Designing a minibinder against a sigma factor domain

A lone histidine stood among the arginines, leucines and valines of the binding site. It belonged to our target, an RNA polymerase sigma factor 70 region 4 type 2 domain-containing protein from Actinomycetota.

The target sequence was: MDVRADEDEFVAFVGDVEPRLRRALVALRGADRGRDAAAEALAWAWEHWAEVRRMQNPAGYLYRVGQSRSRARRIRLLPARAEAAPPDSIDLVRALRTLTERQRTAVVLVHGCGWSYDDVAEALEVSKSSVGTHVQRGLERLRDELGEEQA

The starting minibinder, 67 residues with three helices, was: SSDEEEDAENEAEAAAILDELAALPGPGKFLNKFIPEAREELQSPDRDVRHVAVMLTNIVGPLFLHP

Every structure and outcome here reflected a computer model's reading of the interface, with nothing measured at the bench.

At the outset, acidic residues on the binder's first helix paired with target Arg22 and Arg23, while its third helix ran past that histidine, His111, toward target Arg143. In each round, a script chose mutations to make in the parent sequence, meaning the best design so far.

Round one combined p.Val60Phe and p.Phe64Asn in the third helix. Val60 had rested on target Leu92, and Phe64 had grazed target Leu146 and Gln150. The variant was a far poorer predicted binder and was discarded. Phe60 reached target Leu92, Leu96, Leu142 and Leu146, but Asn64 found no lasting partner, and binder Pro62 and Leu63 lost their backbone hydrogen bonds to target Arg143. The larger ring may have displaced the helix, although either mutation could have contributed.

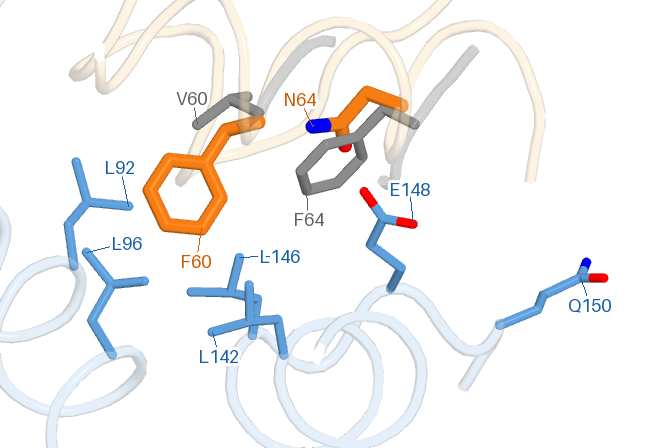
Binder mutations p.Val60Phe and p.Phe64Asn, with old side chains in gray, new ones in orange, and target residues including Leu92 and Leu146 in blue. Each close-up shows one of several predicted models, with close polar atoms joined by dashes; the text follows the consensus of the predictions, so the two can differ.

Round two made p.His51Asn, replacing a third-helix histidine that lay against target Arg23. The calculation favored it, and it became the parent sequence. Asn51 only brushed target Arg22 and Arg23, so added contact did not explain the gain. Perhaps a small, neutral, polar side chain fitted more easily beside the arginines.

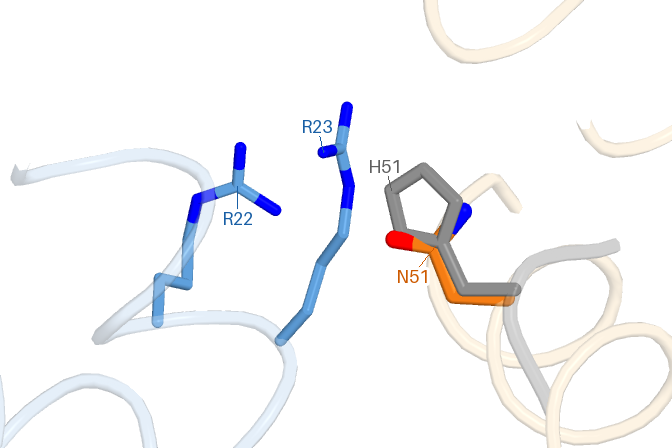
Binder p.His51Asn beside target Arg22 and Arg23.

In round three, p.Lys29Val changed a second-helix lysine that touched target Glu149. Predicted binding was about the same, and the parent sequence stayed. Valine touched the same glutamate, suggesting that the lysine's charge had contributed little.

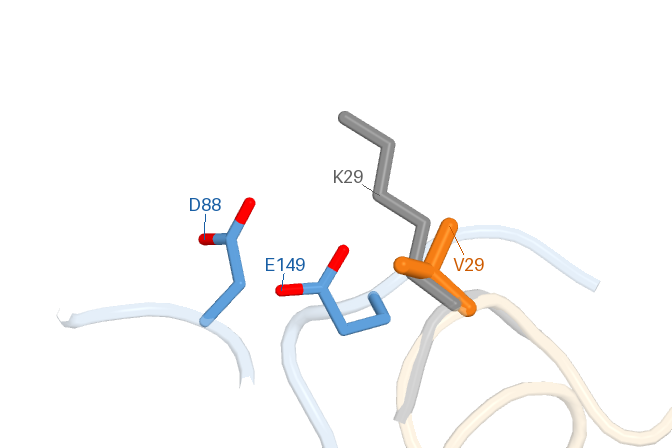
Binder p.Lys29Val with target Asp88 and Glu149.

Round four paired p.Pro27Lys with p.Pro62Glu. Pro27 sat in a loop without a regular target partner, while Pro62, in the third helix, met target His111 and hydrogen-bonded through its backbone to Arg143. The pair was predicted to stabilize the complex, and both were kept. Lys27 stayed off the target, whereas Glu62 preserved the proline's contacts and added target Leu139. Elsewhere, binder Asp3 gained a salt bridge to target Arg23, and binder Asn51 a hydrogen bond to Arg22. Proline strains a helix, so its removal may have let this one settle, but neither mutation was tested alone.

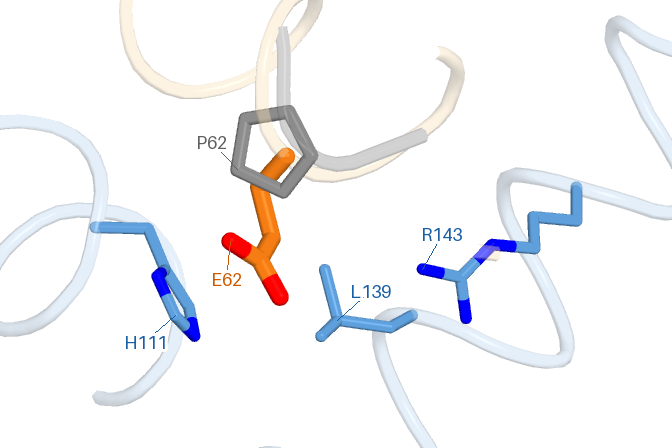
Binder p.Pro62Glu with target His111, Leu139 and Arg143.

Round five brought p.Asp7Glu and p.Leu56Tyr. Asp7, in the first helix, had formed a salt bridge with target Arg23, and Leu56, in the third, had leaned on target Leu92. The calculation had no real preference, so neither was retained. Glu7 kept the bridge. Tyr56 touched target Pro79, Ala80, Leu92 and Val93 and hydrogen-bonded to the Leu78 backbone, while binder Asn51 lost its bond to target Arg22. Gains and losses may have canceled.

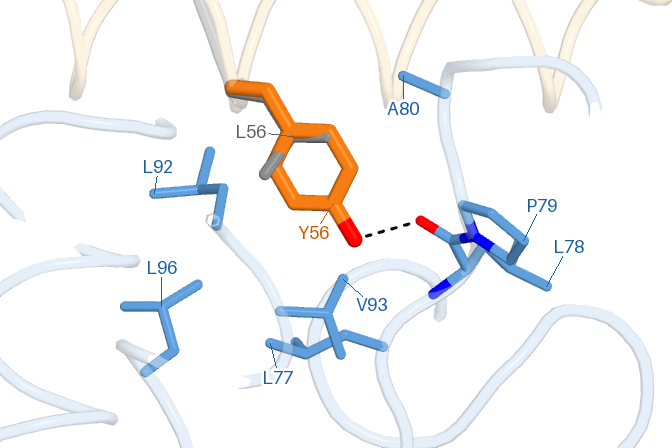
Binder p.Leu56Tyr among target Leu78, Pro79, Ala80, Leu92 and Val93.

Round six tried p.Glu4Asp and p.Glu37Val. Glu4, in the first helix, had no consistent target contact, and Glu37, in the second, lay near the similarly charged target Asp88. The variant was expected to bind about as well as before and was set aside. Neither new residue engaged the target, though binder Phe64 settled onto target Leu146. Any repulsion between the two acids had probably been mild.

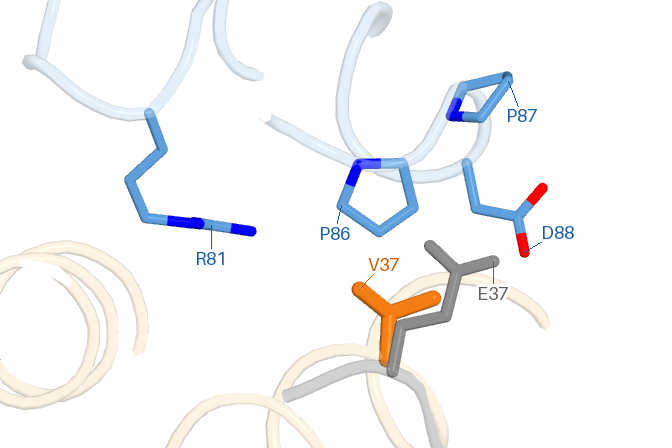
Binder p.Glu37Val with target Arg81, Pro86 and Asp88.

Round seven introduced p.Ser1Asp at the amino terminus and p.Val49Ala in the third helix, where neither original residue held onto the target. Predicted affinity hardly moved, and the parent sequence stood. The replacements also stayed out of the interface, which likely explained the indifference.

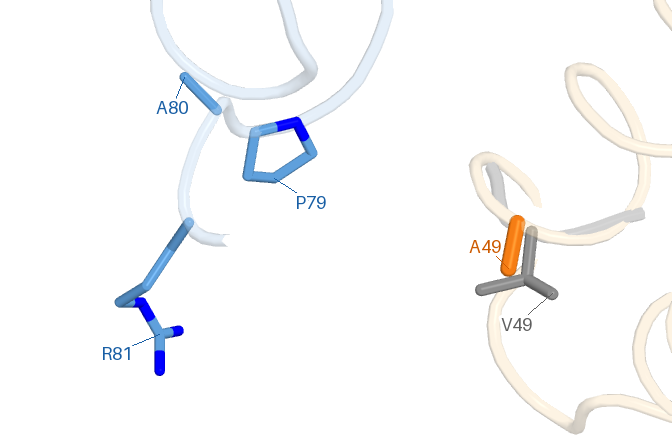
Binder p.Val49Ala with target Pro79, Ala80 and Arg81.

In round eight, p.Pro67Trp replaced the binder's carboxy-terminal residue, which had skimmed target Arg143. It was neither favored nor disfavored by the calculation and was not kept. The tryptophan lay against that arginine, but a contact made from a presumably mobile chain end may have been worth little.

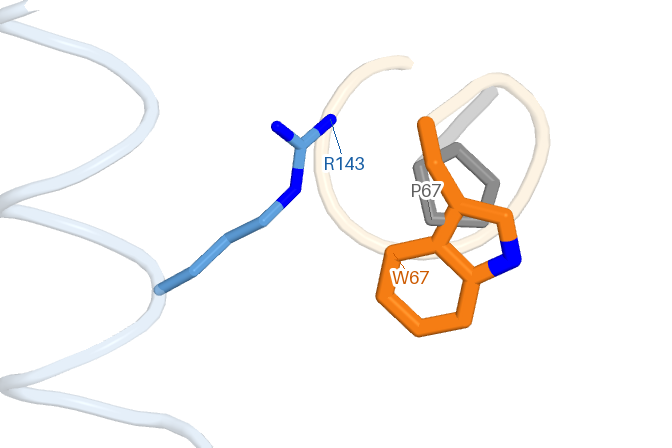
Binder p.Pro67Trp beside target Arg143.

Round nine combined p.Val60Phe and p.Leu63Phe in the third helix. Val60 had lightly touched target Leu92. Leu63 had nestled against target Leu139, Leu142 and Arg143, with a backbone hydrogen bond to the arginine. The variant was predicted to bind far more weakly and was dropped. It could not be placed reliably on the target, so no new contacts could be read. Crowding was a plausible cause, consistent with the earlier design carrying Phe60, though neither ring was tested separately.

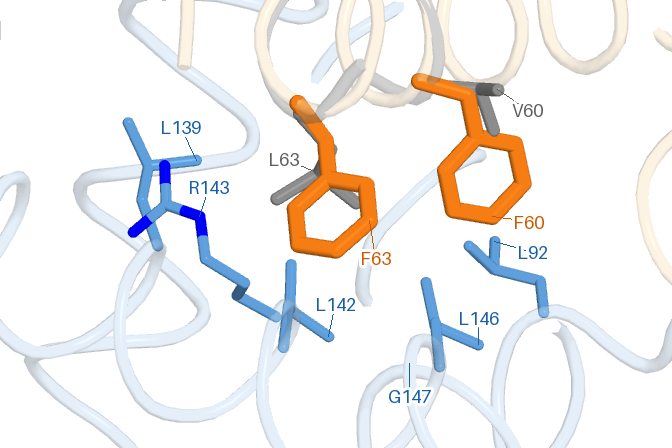
Binder p.Val60Phe and p.Leu63Phe with target Leu92, Leu139, Leu142 and Arg143.

Round ten made p.Arg47Gln and p.Leu56Met, also in the third helix. Arg47 had sat close to another positive charge, target Arg22, and Leu56 against target Leu92. This design was a better predicted binder, and both mutations entered the parent sequence. Gln47 hydrogen-bonded to target Arg35, Met56 spanned target Leu78 and Leu92, and binder Phe64 gained contact with target Leu146. Trading repulsion for a hydrogen bond could have helped, as could a flexible nonpolar chain between the leucines, but their shares could not be separated.

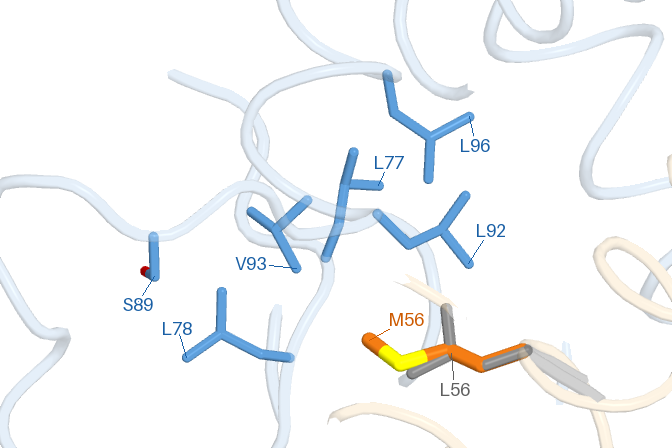
Binder p.Leu56Met among target Leu78, Leu92 and their neighbors.

Round eleven tested p.Ile59Asp with p.Leu63Ala. Ile59 had fitted against target Val107, Val108, His111 and Gly112, and Leu63, a turn along, against Leu139, Leu142 and Arg143. The calculation strongly disfavored the pair, which was rejected. No trustworthy binding arrangement emerged. Putting a charge against a largely nonpolar surface while shortening the nearby leucine probably dismantled the hydrophobic center of the interface.

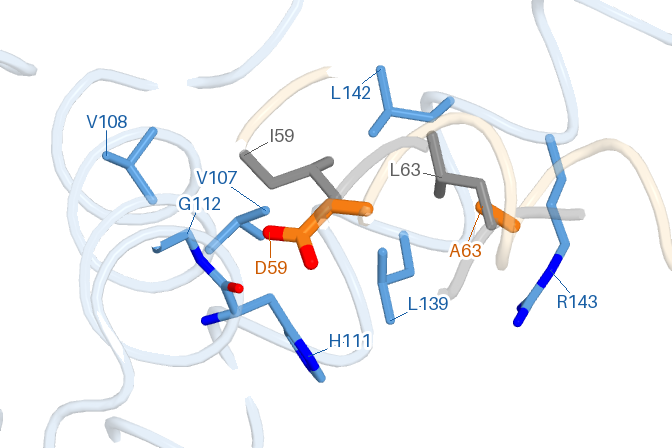
Binder p.Ile59Asp and p.Leu63Ala with target Val107, Val108, His111, Leu139 and Leu142.

Round twelve paired p.Glu6Phe with p.Asn51Tyr. Glu6, in the first helix, had made a salt bridge to target Arg23, while Asn51 touched that arginine and hydrogen-bonded to Arg22. The result was expected to be a weaker binder, so the parent sequence remained. Both rings lay against target Arg23, and Phe6 also reached Pro19, but the salt bridge and hydrogen bond were gone, as was the bond from binder Gln47 to target Arg35. Aromatic packing seemed a poor substitute for polar pairing here, in keeping with the earlier preference for asparagine over histidine.

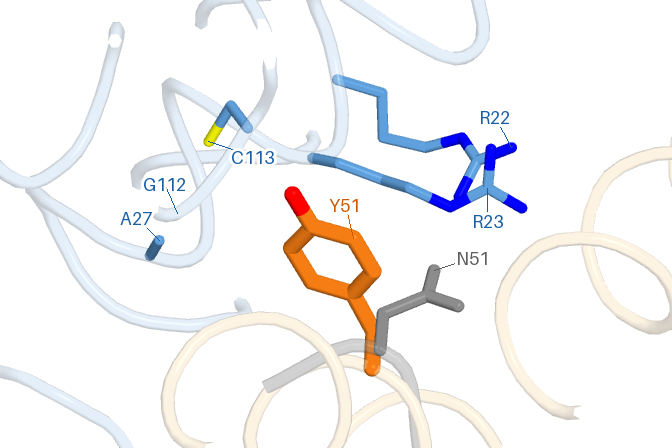
Binder p.Asn51Tyr with target Arg22, Arg23 and Ala27.

Round thirteen introduced p.Phe30Tyr and p.Phe64Met. Phe30, in the second helix, had covered target Asp91, Leu92 and Leu146, and Phe64 had shared that last leucine. The predicted stability of the complex was essentially unchanged, and neither was adopted. Tyr30 kept target Asp91 and Leu146 but left Leu92, while Met64 still met Leu146. Both apparently preserved enough packing.

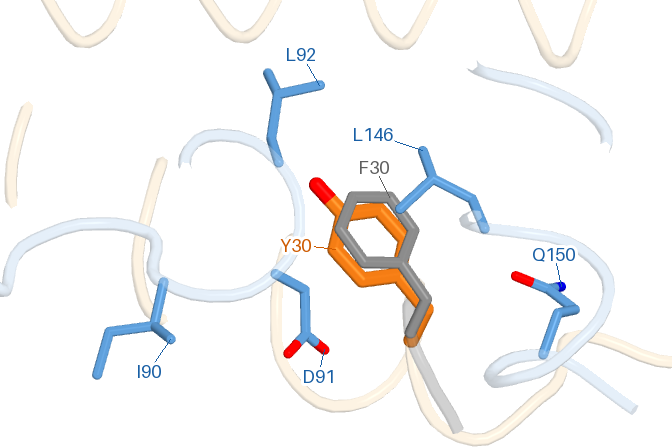
Binder p.Phe30Tyr with target Asp91, Leu92 and Leu146.

In round fourteen came p.Lys29Thr and p.Leu63Asp. Lys29 by then had no persistent target partner, while Leu63 still sat against target Leu139, Leu142 and Arg143. The mutations were predicted to destabilize the complex severely and were abandoned. The binder's position became too uncertain to assign contacts. Since position 29 had tolerated valine, the likelier cause was the aspartate facing the target's leucines.

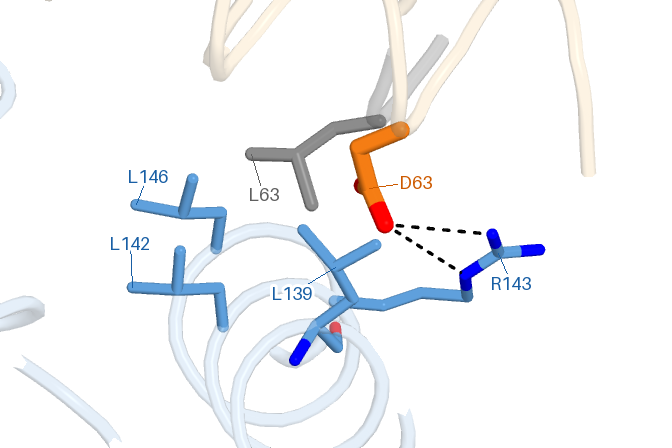
Binder p.Leu63Asp with target Leu139, Leu142, Arg143 and Leu146.

Round fifteen tried p.Phe30Arg and p.Met55Lys. Phe30 had contacted target Asp91, Leu92 and Leu146, and Met55, in the third helix, had rested on target Ala27, Val108 and Gly112. The variant was predicted to bind more weakly and went no further. Arg30 formed salt bridges with target Asp91 and Glu149 but gave up Leu92. Lys55 touched target Gly112 and Cys113, lost Ala27 and Val108, and brought its charge near Arg23. Lost nonpolar packing and added repulsion may have outweighed the new bridges.

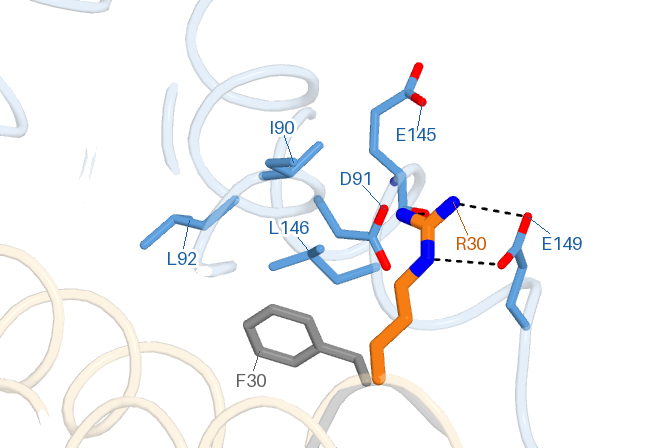
Binder p.Phe30Arg with target Asp91, Glu145, Leu146 and Glu149.

Round sixteen took p.Phe30Tyr alone, again altering the ring over target Asp91, Leu92 and Leu146. It was a comparable predicted binder, and phenylalanine stayed. Tyr30 touched target Ile90, Asp91 and Leu146, suggesting that this partly polar patch had room for a hydroxyl but offered no reward for it.

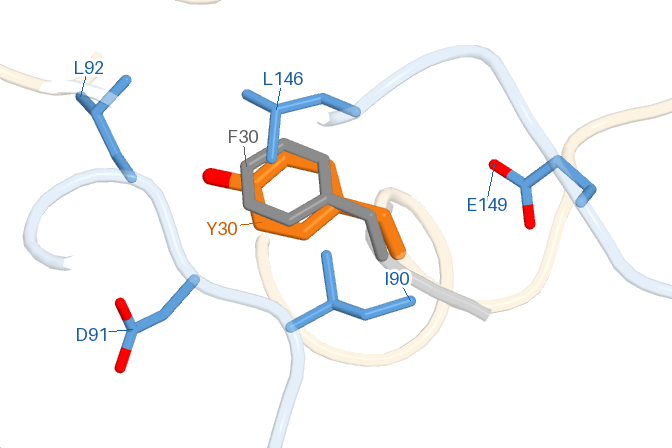
Binder p.Phe30Tyr with target Ile90, Asp91, Leu92 and Leu146.

Round seventeen combined p.Val52Ile and p.Met55Ile in the third helix. Val52 had touched target Leu78, and Met55 had lain on Ala27, Val108 and Gly112. Expected binding strength stayed about level, leaving the parent sequence in place. Ile52 shifted to target Val26, Ile55 met Ala27, Gly112 and Cys113, and binder Asn51 lost its hydrogen bond to target Arg22. One set of nonpolar contacts seemingly stood in for another.

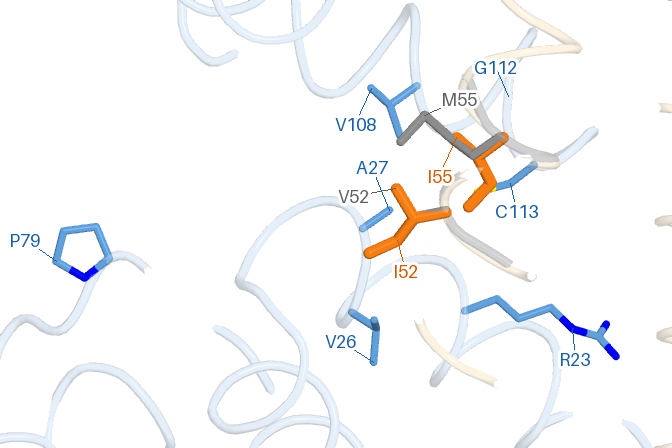
Binder p.Val52Ile and p.Met55Ile with target Val26, Ala27, Val108, Gly112 and Cys113.

The best design overall came from round ten and carried p.Pro27Lys, p.Arg47Gln, p.His51Asn, p.Leu56Met and p.Pro62Glu. Its interface was modelled with confidence, and it was predicted to bind far more tightly than the starting design.

Its sequence was: SSDEEEDAENEAEAAAILDELAALPGKGKFLNKFIPEAREELQSPDQDVRNVAVMMTNIVGELFLHP

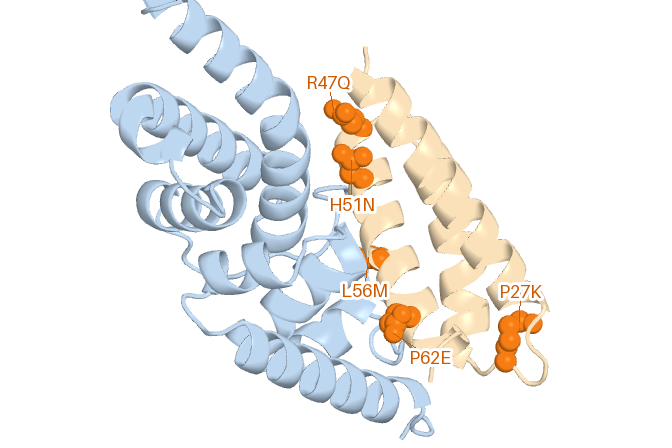
The whole final complex, with the target in pale blue, the binder in pale orange, and side chains that differ from the start as orange spheres.

So what did this target want? The predictions favored a nonpolar face on the binder's third helix, with Ile59 against target Val107, Val108 and His111, Leu63 against target Leu139 and Leu142, and a compact valine at 60. Binder position 55 accepted methionine or isoleucine, Met56 reached target Leu78 and Leu92, and an aromatic ring at binder position 30 covered target Leu146. Hydrogen bonds ran from binder Asn58 to the backbone of target Gly112, and from the backbone of binder Glu62 and Leu63 to target Arg143.

Around target Arg22, Arg23 and Arg35, the favored design offered acids at binder positions 3, 6, 7 and 48 and neutral amides at 47 and 51. Only Asn51 was shown to improve predicted binding on its own.

The features to avoid, inferred mostly from paired mutations, were positive charges at binder positions 47 and 55, rings at 6 and 51, phenylalanine at 60, aspartate at 59, and a bulkier, smaller or charged replacement for Leu63. Extra contacts alone were no guarantee of a gain. The predictions favored well-fitted nonpolar side chains in the center, with acidic or neutral polar partners for the arginines alongside.